Designing a nanobody against a Poribacteria cupin protein

The target is a cupin domain-containing protein from a Poribacteria bacterium, possibly one domain of a longer chain. The binding site combines a patch of β-strands with neighbouring loops, and the binder is a 116-residue nanobody.

Target sequence: MAENLMEEAESAASGRASLTLARGHELTVVLVALKANNVLEEHPAPAAATVITLSGSIIFTTSADKITMEQGEGVAFTGDVLHSVYASEDSAFLVVIGGKQPG

Starting nanobody: EVQLVESGGGLVQAGGSLRLFCAASGFTVRDNWVAWLRQAPGKRREWVALIYDDGKLYYADSVKDRFTISRDNAKNTVSLQMNSLKPEDTAIYFCARMDDLGVNLWGQGTQVTVSS

Predicted starting complex, target first:
């Protein structure tokens, strides 16, 4: 699963690929593969969220913090916090996002 | 051909109002997250407003209560109503589409200049 997603990321111009593992009222879980030296540019989260590194090494950056996160390490933040993620090596991570009202 | 095209920028006096429009092609604004960002000379690009597919809204603190983002599903457009404009609102305004991982499509930008 993660290996296939990394292969997809290799073919993508952005160097990333994602797969939604769960989507519900209360929780969204997205698996992300990000090739080395690629970045998820700064953006807000729709709700409170957690990023957890599954493999590789990423740098999580906000206006207040710059945190290197290796396998098993994670960070939690509130919605509206602008953040970016840089992959220092081929990396996979989870983004776990708190709930939104269903449409 | 997926694209966003902004319009409605221009010169306006402080205290005035201006409405920006963003026309989407190749996807529907109803089913997507669409945002406005802006970049003033010599500054970093900053988030202004965002409308999520379920209608939830985000506004930067600096524009809250002055700016209103809305969408017109029939015309496939998103607009930004800007009231009580200040010289510090002078910037290039960009329409953008985004997902959980950030912006995935940019418009070309439209200039807004607010004179004192």
């Amino acid at each position: 699963m993660a290996e296939n997603l990394m292969e997809e990321a290799e073919s993508a111009a952005s160097g990333r690929a994602s797969l939604t593992l769960a989507r519900g009222h209360e929780l969204t879980v997205v698996l992300v593969a990000l090739k080395a030296n690629n970045v998820l540019e700064e953006h807000p989260a729709p709700a409170a969220a957690t990023v957890i590194t599954l493999s590789g090494s990423i740098i999580f950056t906000t206006s207040a913090d710059k945190i290197t996160m290796e396998q098993g390490e994670g960070v939690a933040f509130t919605g509206d916090v602008l953040h970016s993620v840089y992959a220092s090596e081929d990396s996979a991570f989870l983004v776990v996002i708190g709930g939104k009202q269903p449409g | 051909e997926v694209q966003l095209v902004e319009s409605g920028g221009g010169l306006v006096q402080a205290g005035g109002s201006l409405r920006l429009f963003c026309a989407a092609s190749g996807f529907t604004v109803r089913d997507n997250w669409v945002a406005w960002l802006r970049q003033a000379p010599g500054k970093r690009r900053e988030w202004v407003a965002l409308i999520y597919d379920d209608g939830k809204l985000y506004y930067a603190d600096s524009v809250k209560d002055r700016f209103t983002i809305s969408r017109d599903n029939a015309k496939n457009t998103v607009s930004l109503q800007m009231n009580s404009l200040k010289p510090e609102d002078t910037a290039i305004y960009f329409c953008a589409r985004m997902d959980d991982l950030g912006v995935n499509l940019w418009g070309q930008g439209t200039q807004v200049t607010v004179s004192s």

Numbering runs sequentially along each chain and follows no antibody scheme. All structures and effects are computed, and none is confirmed by experiment. Each variant is compared with the parent, the best design up to that point.

1. What happens with arginine in place of the binder's Lys56? This CDR2 lysine hydrogen-bonds to the backbone of target Pro46. The mutation is predicted to strengthen binding greatly, and it is carried forward. Arginine keeps the bond and rests against target Lys100 despite their like charges, while binder Met98 gains contact with target Pro44. The broad, flat guanidinium group may allow bonding and packing at once.

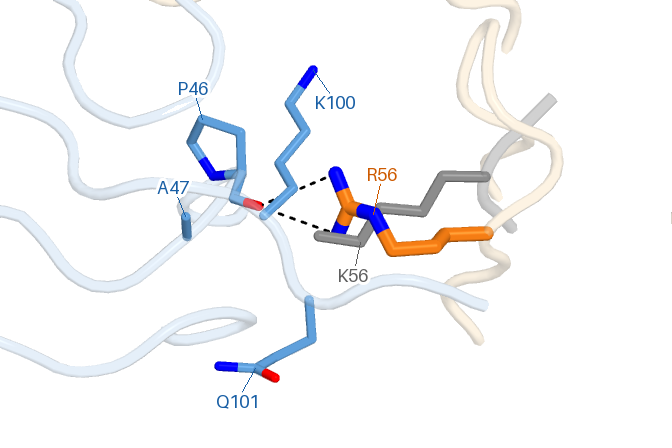
Arginine in place of Lys56 near target Pro46 and Lys100, with the old side chain gray, the new one orange and target residues blue. Here and below, any dashes link polar atoms that lie close in one sampled model; some don't hold up in repeat predictions, and the text doesn't count them.

2. How does the binder fare with leucines in place of both Arg56 and Tyr58? The arginine meets target Pro46 and Lys100, and the tyrosine, also in CDR2, lies against target Pro44 and Asp80. The modelled interface deteriorates sharply, with no dependable placement of the binder. Leucine offers neither a side-chain hydrogen bond nor a flat ring, but the pair cannot tell us which loss matters.

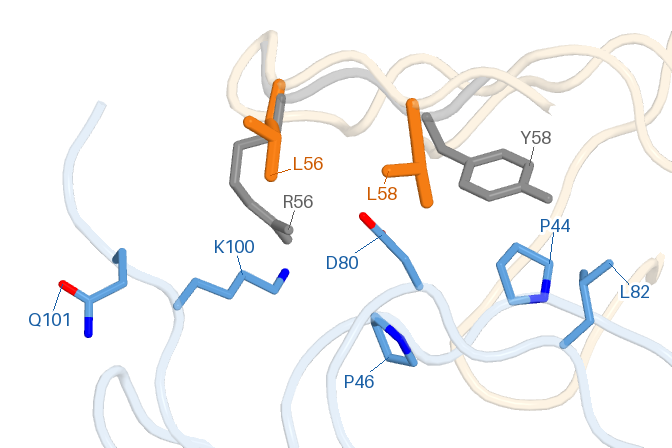
Leucines in place of Arg56 and Tyr58, laid onto the parent's pose near target Pro44, Pro46 and Asp80.

3. What about leucine in place of Tyr52? This CDR2 ring sits against target Pro46. Binding is predicted to weaken greatly, and the binder's position becomes uncertain. Aromatic faces pair well with proline rings, and a branched side chain may be a poor substitute.

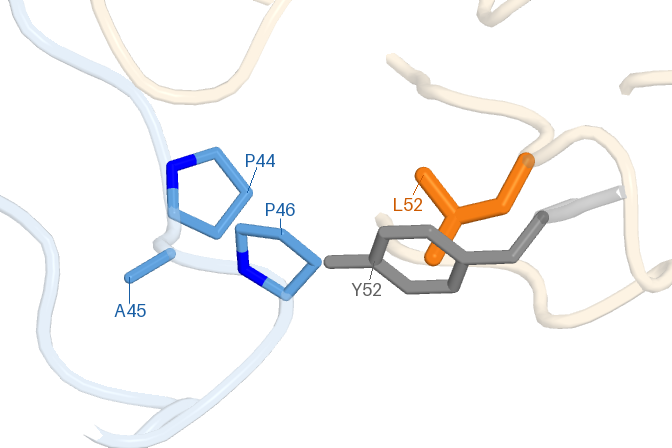
Leucine in place of Tyr52, beside target Pro44, Ala45 and Pro46.

4. What follows from glycine in place of Asp53 and asparagine in place of Gly102? Binder Asp53, in CDR2, only grazes target Lys100, and binder Gly102, in CDR3, just reaches target His43. The modelled interface deteriorates badly, leaving no reliable pose. Such faint contacts do not explain it, though adding or removing a glycine can change the shapes a loop adopts.

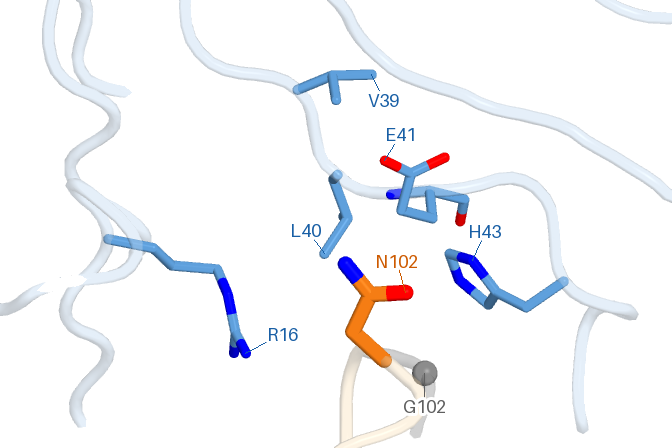
Asparagine in place of Gly102, near target Arg16, Leu40 and His43.

5. What does glycine do in place of Leu101? This CDR3 leucine nestles against target Val32 and Leu40, and its backbone hydrogen-bonds to target Arg16. The variant is predicted to weaken binding severely and has no settled position on the target. Removing the side chain probably leaves a hydrophobic patch unfilled and loosens the loop.

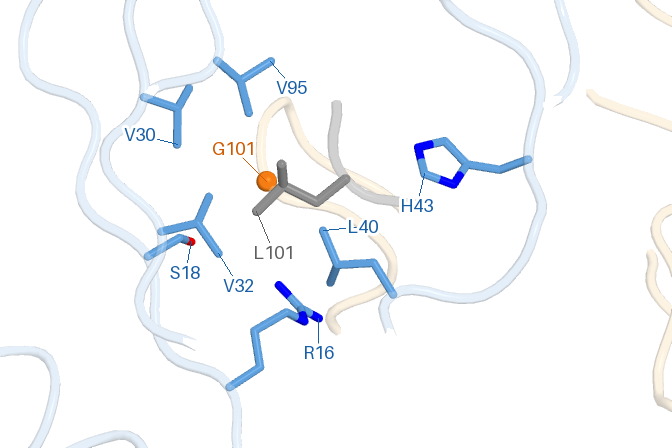
Glycine in place of Leu101, facing target Arg16, Val32 and Leu40.

6. How would arginine serve in place of Tyr52, the ring against target Pro46? The modelled interface deteriorates steeply, and no trustworthy pose emerges. Arginine has a flat tip, but it is flexible and charged, so it probably cannot reproduce tyrosine's fit against the proline.

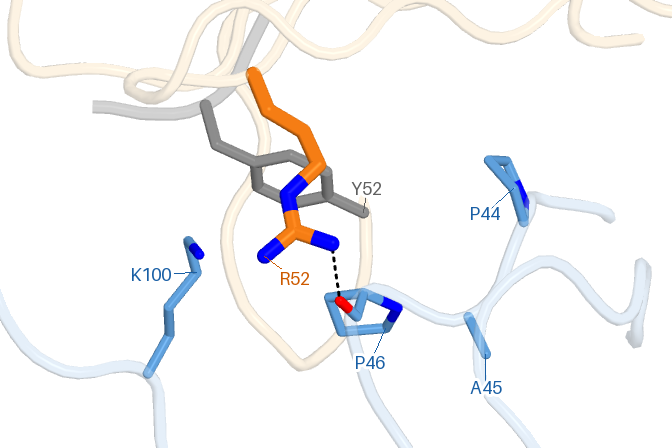
Arginine in place of Tyr52, near target Pro46 and Lys100.

7. What comes of serine in place of Asp54 together with lysine in place of Met98? The CDR2 aspartate brushes target Lys100, and the CDR3 methionine lies against target His43 and Pro44. The pair is predicted to strengthen binding, and both mutations enter the parent. Lys98 keeps the packing and adds hydrogen bonds to His43 and the Pro44 backbone, while Ser54 makes no consistent contact. Binder Arg56 trades target Lys100 for a salt bridge with target Asp80, and the binder's backbone bond to His43 passes from Asp100 to Leu101. Lysine's nonpolar stem and polar tip plausibly suit this spot, although neither mutation is tested alone.

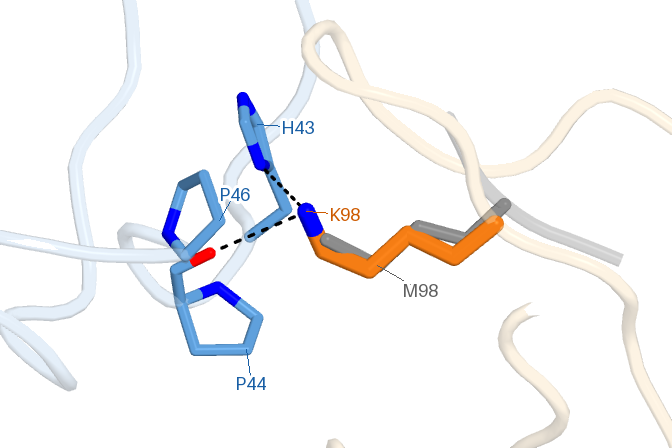
Lysine in place of Met98, beside target His43, Pro44 and Pro46.

8. What if leucine stands in place of Tyr58, with Arg56 retained? The tyrosine covers target Pro44 and Asp80. The modelled interface deteriorates markedly, and the binder cannot be placed with confidence. This mutation is thus damaging even alone, probably because leucine lacks the ring's reach and flat surface.

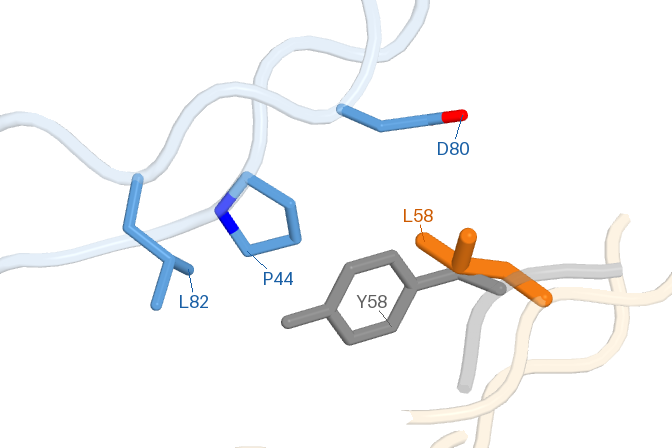
Leucine in place of Tyr58, near target Pro44, Asp80 and Leu82.

9. What is the effect of leucine in place of Lys98 and serine in place of Gly102? The lysine bonds to and lies along target His43 and Pro44, while the glycine skims His43. Together they are predicted to weaken binding greatly, with no convincing pose. Leucine cannot make lysine's hydrogen bonds, but neither could the earlier methionine, so its branched shape or the loss of glycine may also contribute.

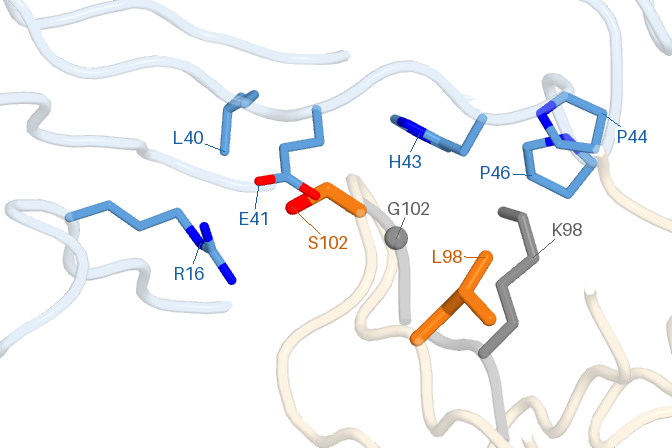
Leucine in place of Lys98 and serine in place of Gly102, around target His43 and Pro44.

10. How does phenylalanine do in place of Tyr52, against target Pro46? Only a hydroxyl is removed. The modelled interface deteriorates drastically, and the pose is left unresolved. A ring alone appears insufficient, although the parent shows no hydrogen bond from that hydroxyl to the target, so the contacts leave this result unexplained.

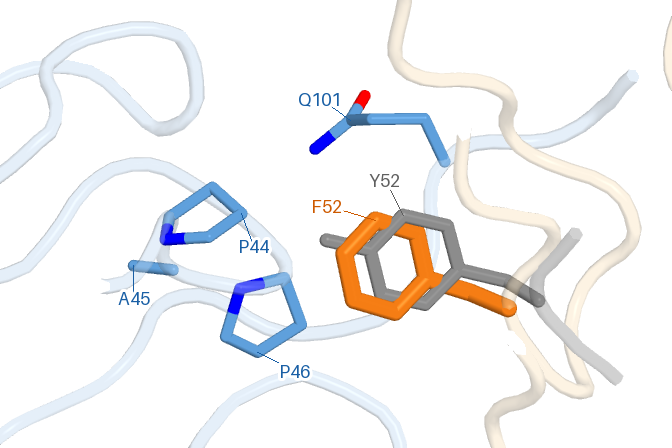
Phenylalanine in place of Tyr52, near target Pro44, Ala45 and Pro46.

11. What does glutamine bring in place of Gly102, which lightly touches target His43? It is predicted to weaken binding substantially. The glutamine settles against target Arg16, but binder Lys98 loses both its packing and its hydrogen bond at target Pro44. A side chain here may displace CDR3, which would also fit the paired variants carrying asparagine or serine.

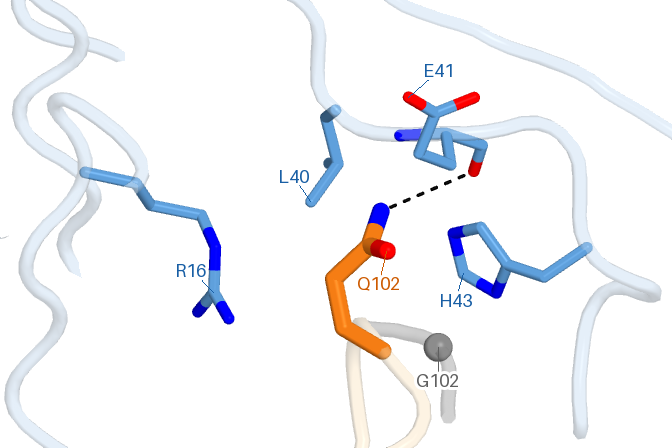
Glutamine in place of Gly102, near target Arg16, Leu40 and His43.

12. And glutamate in place of Tyr58, which rests on target Pro44 and Asp80? The modelled interface deteriorates heavily, with no firm placement of the binder. As with leucine, the ring is gone, and glutamate may add repulsion from Asp80.

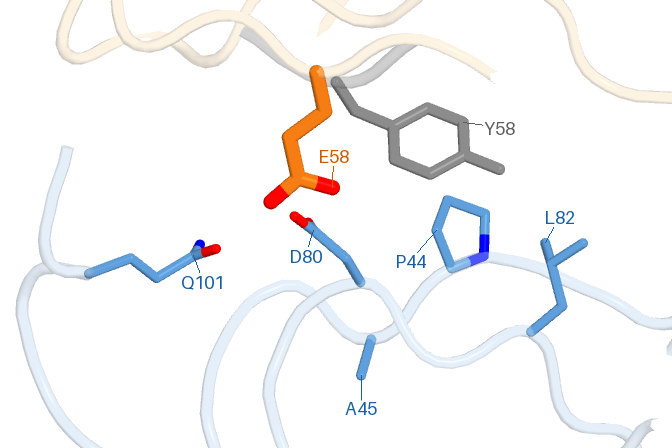
Glutamate in place of Tyr58, laid onto the parent's pose near target Pro44 and Asp80.

13. What happens with serine in place of Asp53, which now has no consistent contact with the target? The modelled interface improves, and this variant becomes the parent. Ser53 hydrogen-bonds to the backbone of target Gly103. Binder Trp33, in CDR1, also bonds to that backbone and packs against target Pro102 and Gly103. A small, neutral hydroxyl probably lets the end of the target chain approach more closely than a carboxylate does.

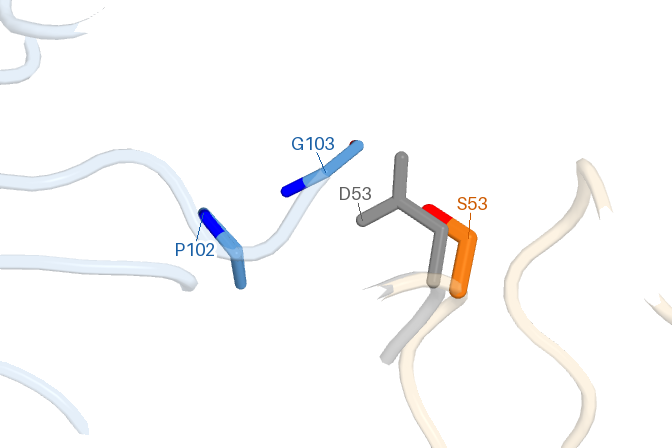
Serine in place of Asp53, beside target Pro102 and Gly103.

14. Where do phenylalanine in place of Leu50 and valine in place of Tyr52 lead? In CDR2, the leucine grazes target Pro44, and the tyrosine now contacts both target Pro46 and Pro102. Binding is predicted to weaken greatly, and no clear pose remains. Losing the tyrosine could be enough, given the other substitutions there, so the effect of Phe50 is unknown.

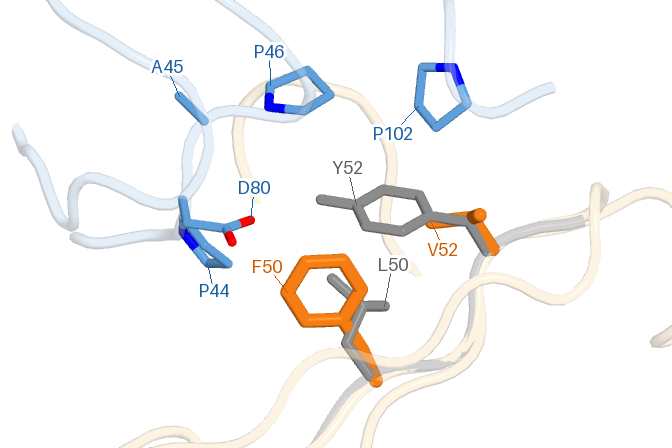
Phenylalanine in place of Leu50 and valine in place of Tyr52, laid onto the parent's pose near target Pro44, Pro46 and Pro102.

15. What about phenylalanine in place of Leu101? The leucine sits among target Val30, Val32 and Leu40, with a backbone bond to target His43. The modelled interface deteriorates by a wide margin. The ring keeps that bond and both valines but exchanges Leu40 for target Val95, and binder Trp33 and Ser53 lose hold of target Gly103. The extra bulk may shift the binder, suggesting that size matters here as well as hydrophobicity.

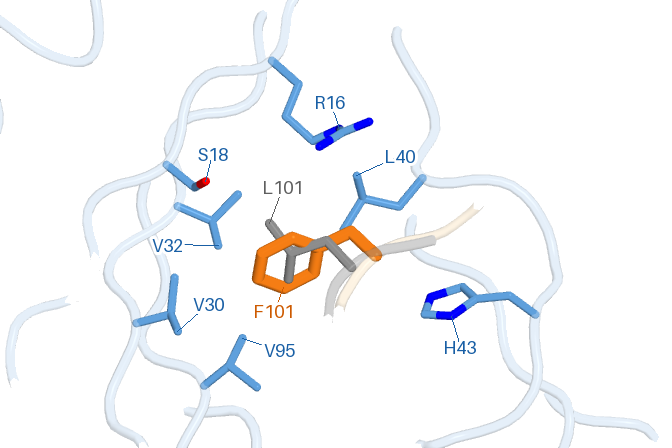
Phenylalanine in place of Leu101, among target Val30, Val32, Leu40 and Val95.

16. How does glycine fare in place of Asp100? This CDR3 aspartate forms a salt bridge with target Arg23 and touches target Ile97. The mutation is predicted to weaken binding greatly. Glycine only skims its neighbours. Binder Trp33 slips from target Gly103 to Gln101, Tyr52 loses target Pro102, and Leu101 gains target Val95. The salt bridge probably helps hold the whole binder in register.

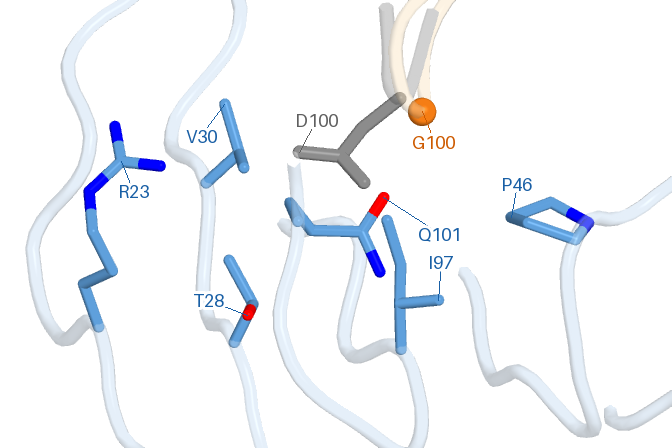
Glycine in place of Asp100, near target Arg23 and Ile97.

17. What results from serine in place of Tyr52 and histidine in place of Arg56? The tyrosine meets target Pro46 and Pro102, while the arginine bonds to the Pro46 backbone and pairs with target Asp80. The modelled interface deteriorates severely, leaving the binder's position in doubt. Serine lacks the ring, and histidine is shorter than arginine and mostly neutral, so either could be responsible.

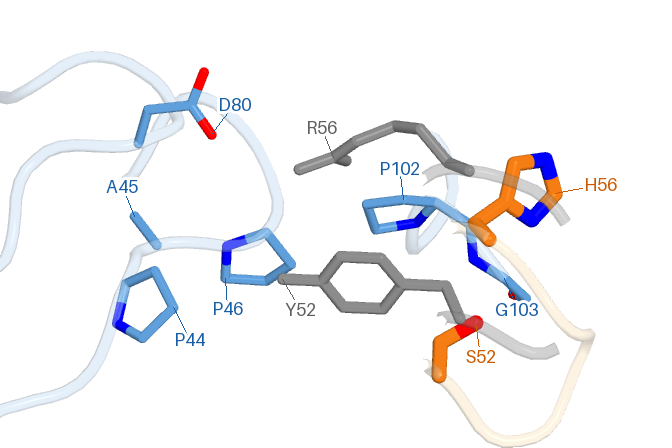
Serine in place of Tyr52 and histidine in place of Arg56, laid onto the parent's pose near target Pro46, Asp80 and Pro102.

The best design is variant 13, which differs from the start by Ser53, Ser54, Arg56 and Lys98. It is predicted to bind far more strongly, with a confidently modelled interface in which Ser54 also hydrogen-bonds to target Pro102.

Final nanobody: EVQLVESGGGLVQAGGSLRLFCAASGFTVRDNWVAWLRQAPGKRREWVALIYSSGRLYYADSVKDRFTISRDNAKNTVSLQMNSLKPEDTAIYFCARKDDLGVNLWGQGTQVTVSS

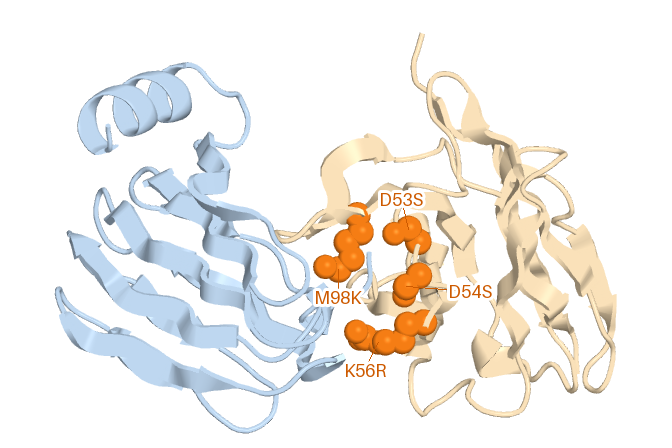
The final complex, with the target pale blue, the binder pale orange and the side chains that differ from the start as orange spheres.

What does this target want from a binder? Around its Pro44 and Pro46, the predictions favor tyrosines at binder positions 52 and 58, alongside Trp33 and framework Trp47, neither of which was varied. They favor arginine at 56 to reach the target's Pro46 backbone and Asp80, and small, neutral serines at 53 and 54 beside its Pro102 and Gly103. In CDR3 they favor lysine at 98 against target His43 and Pro44, aspartate at 100 opposite target Arg23, leucine at 101 for the target's hydrophobic strand patch, and glycine at 102. Ser54 and Lys98 are supported only as a pair.

The predictions argue against replacing either tyrosine, even with phenylalanine at 52, and against removing the charge at 100, shrinking or enlarging Leu101, or adding a side chain at 102.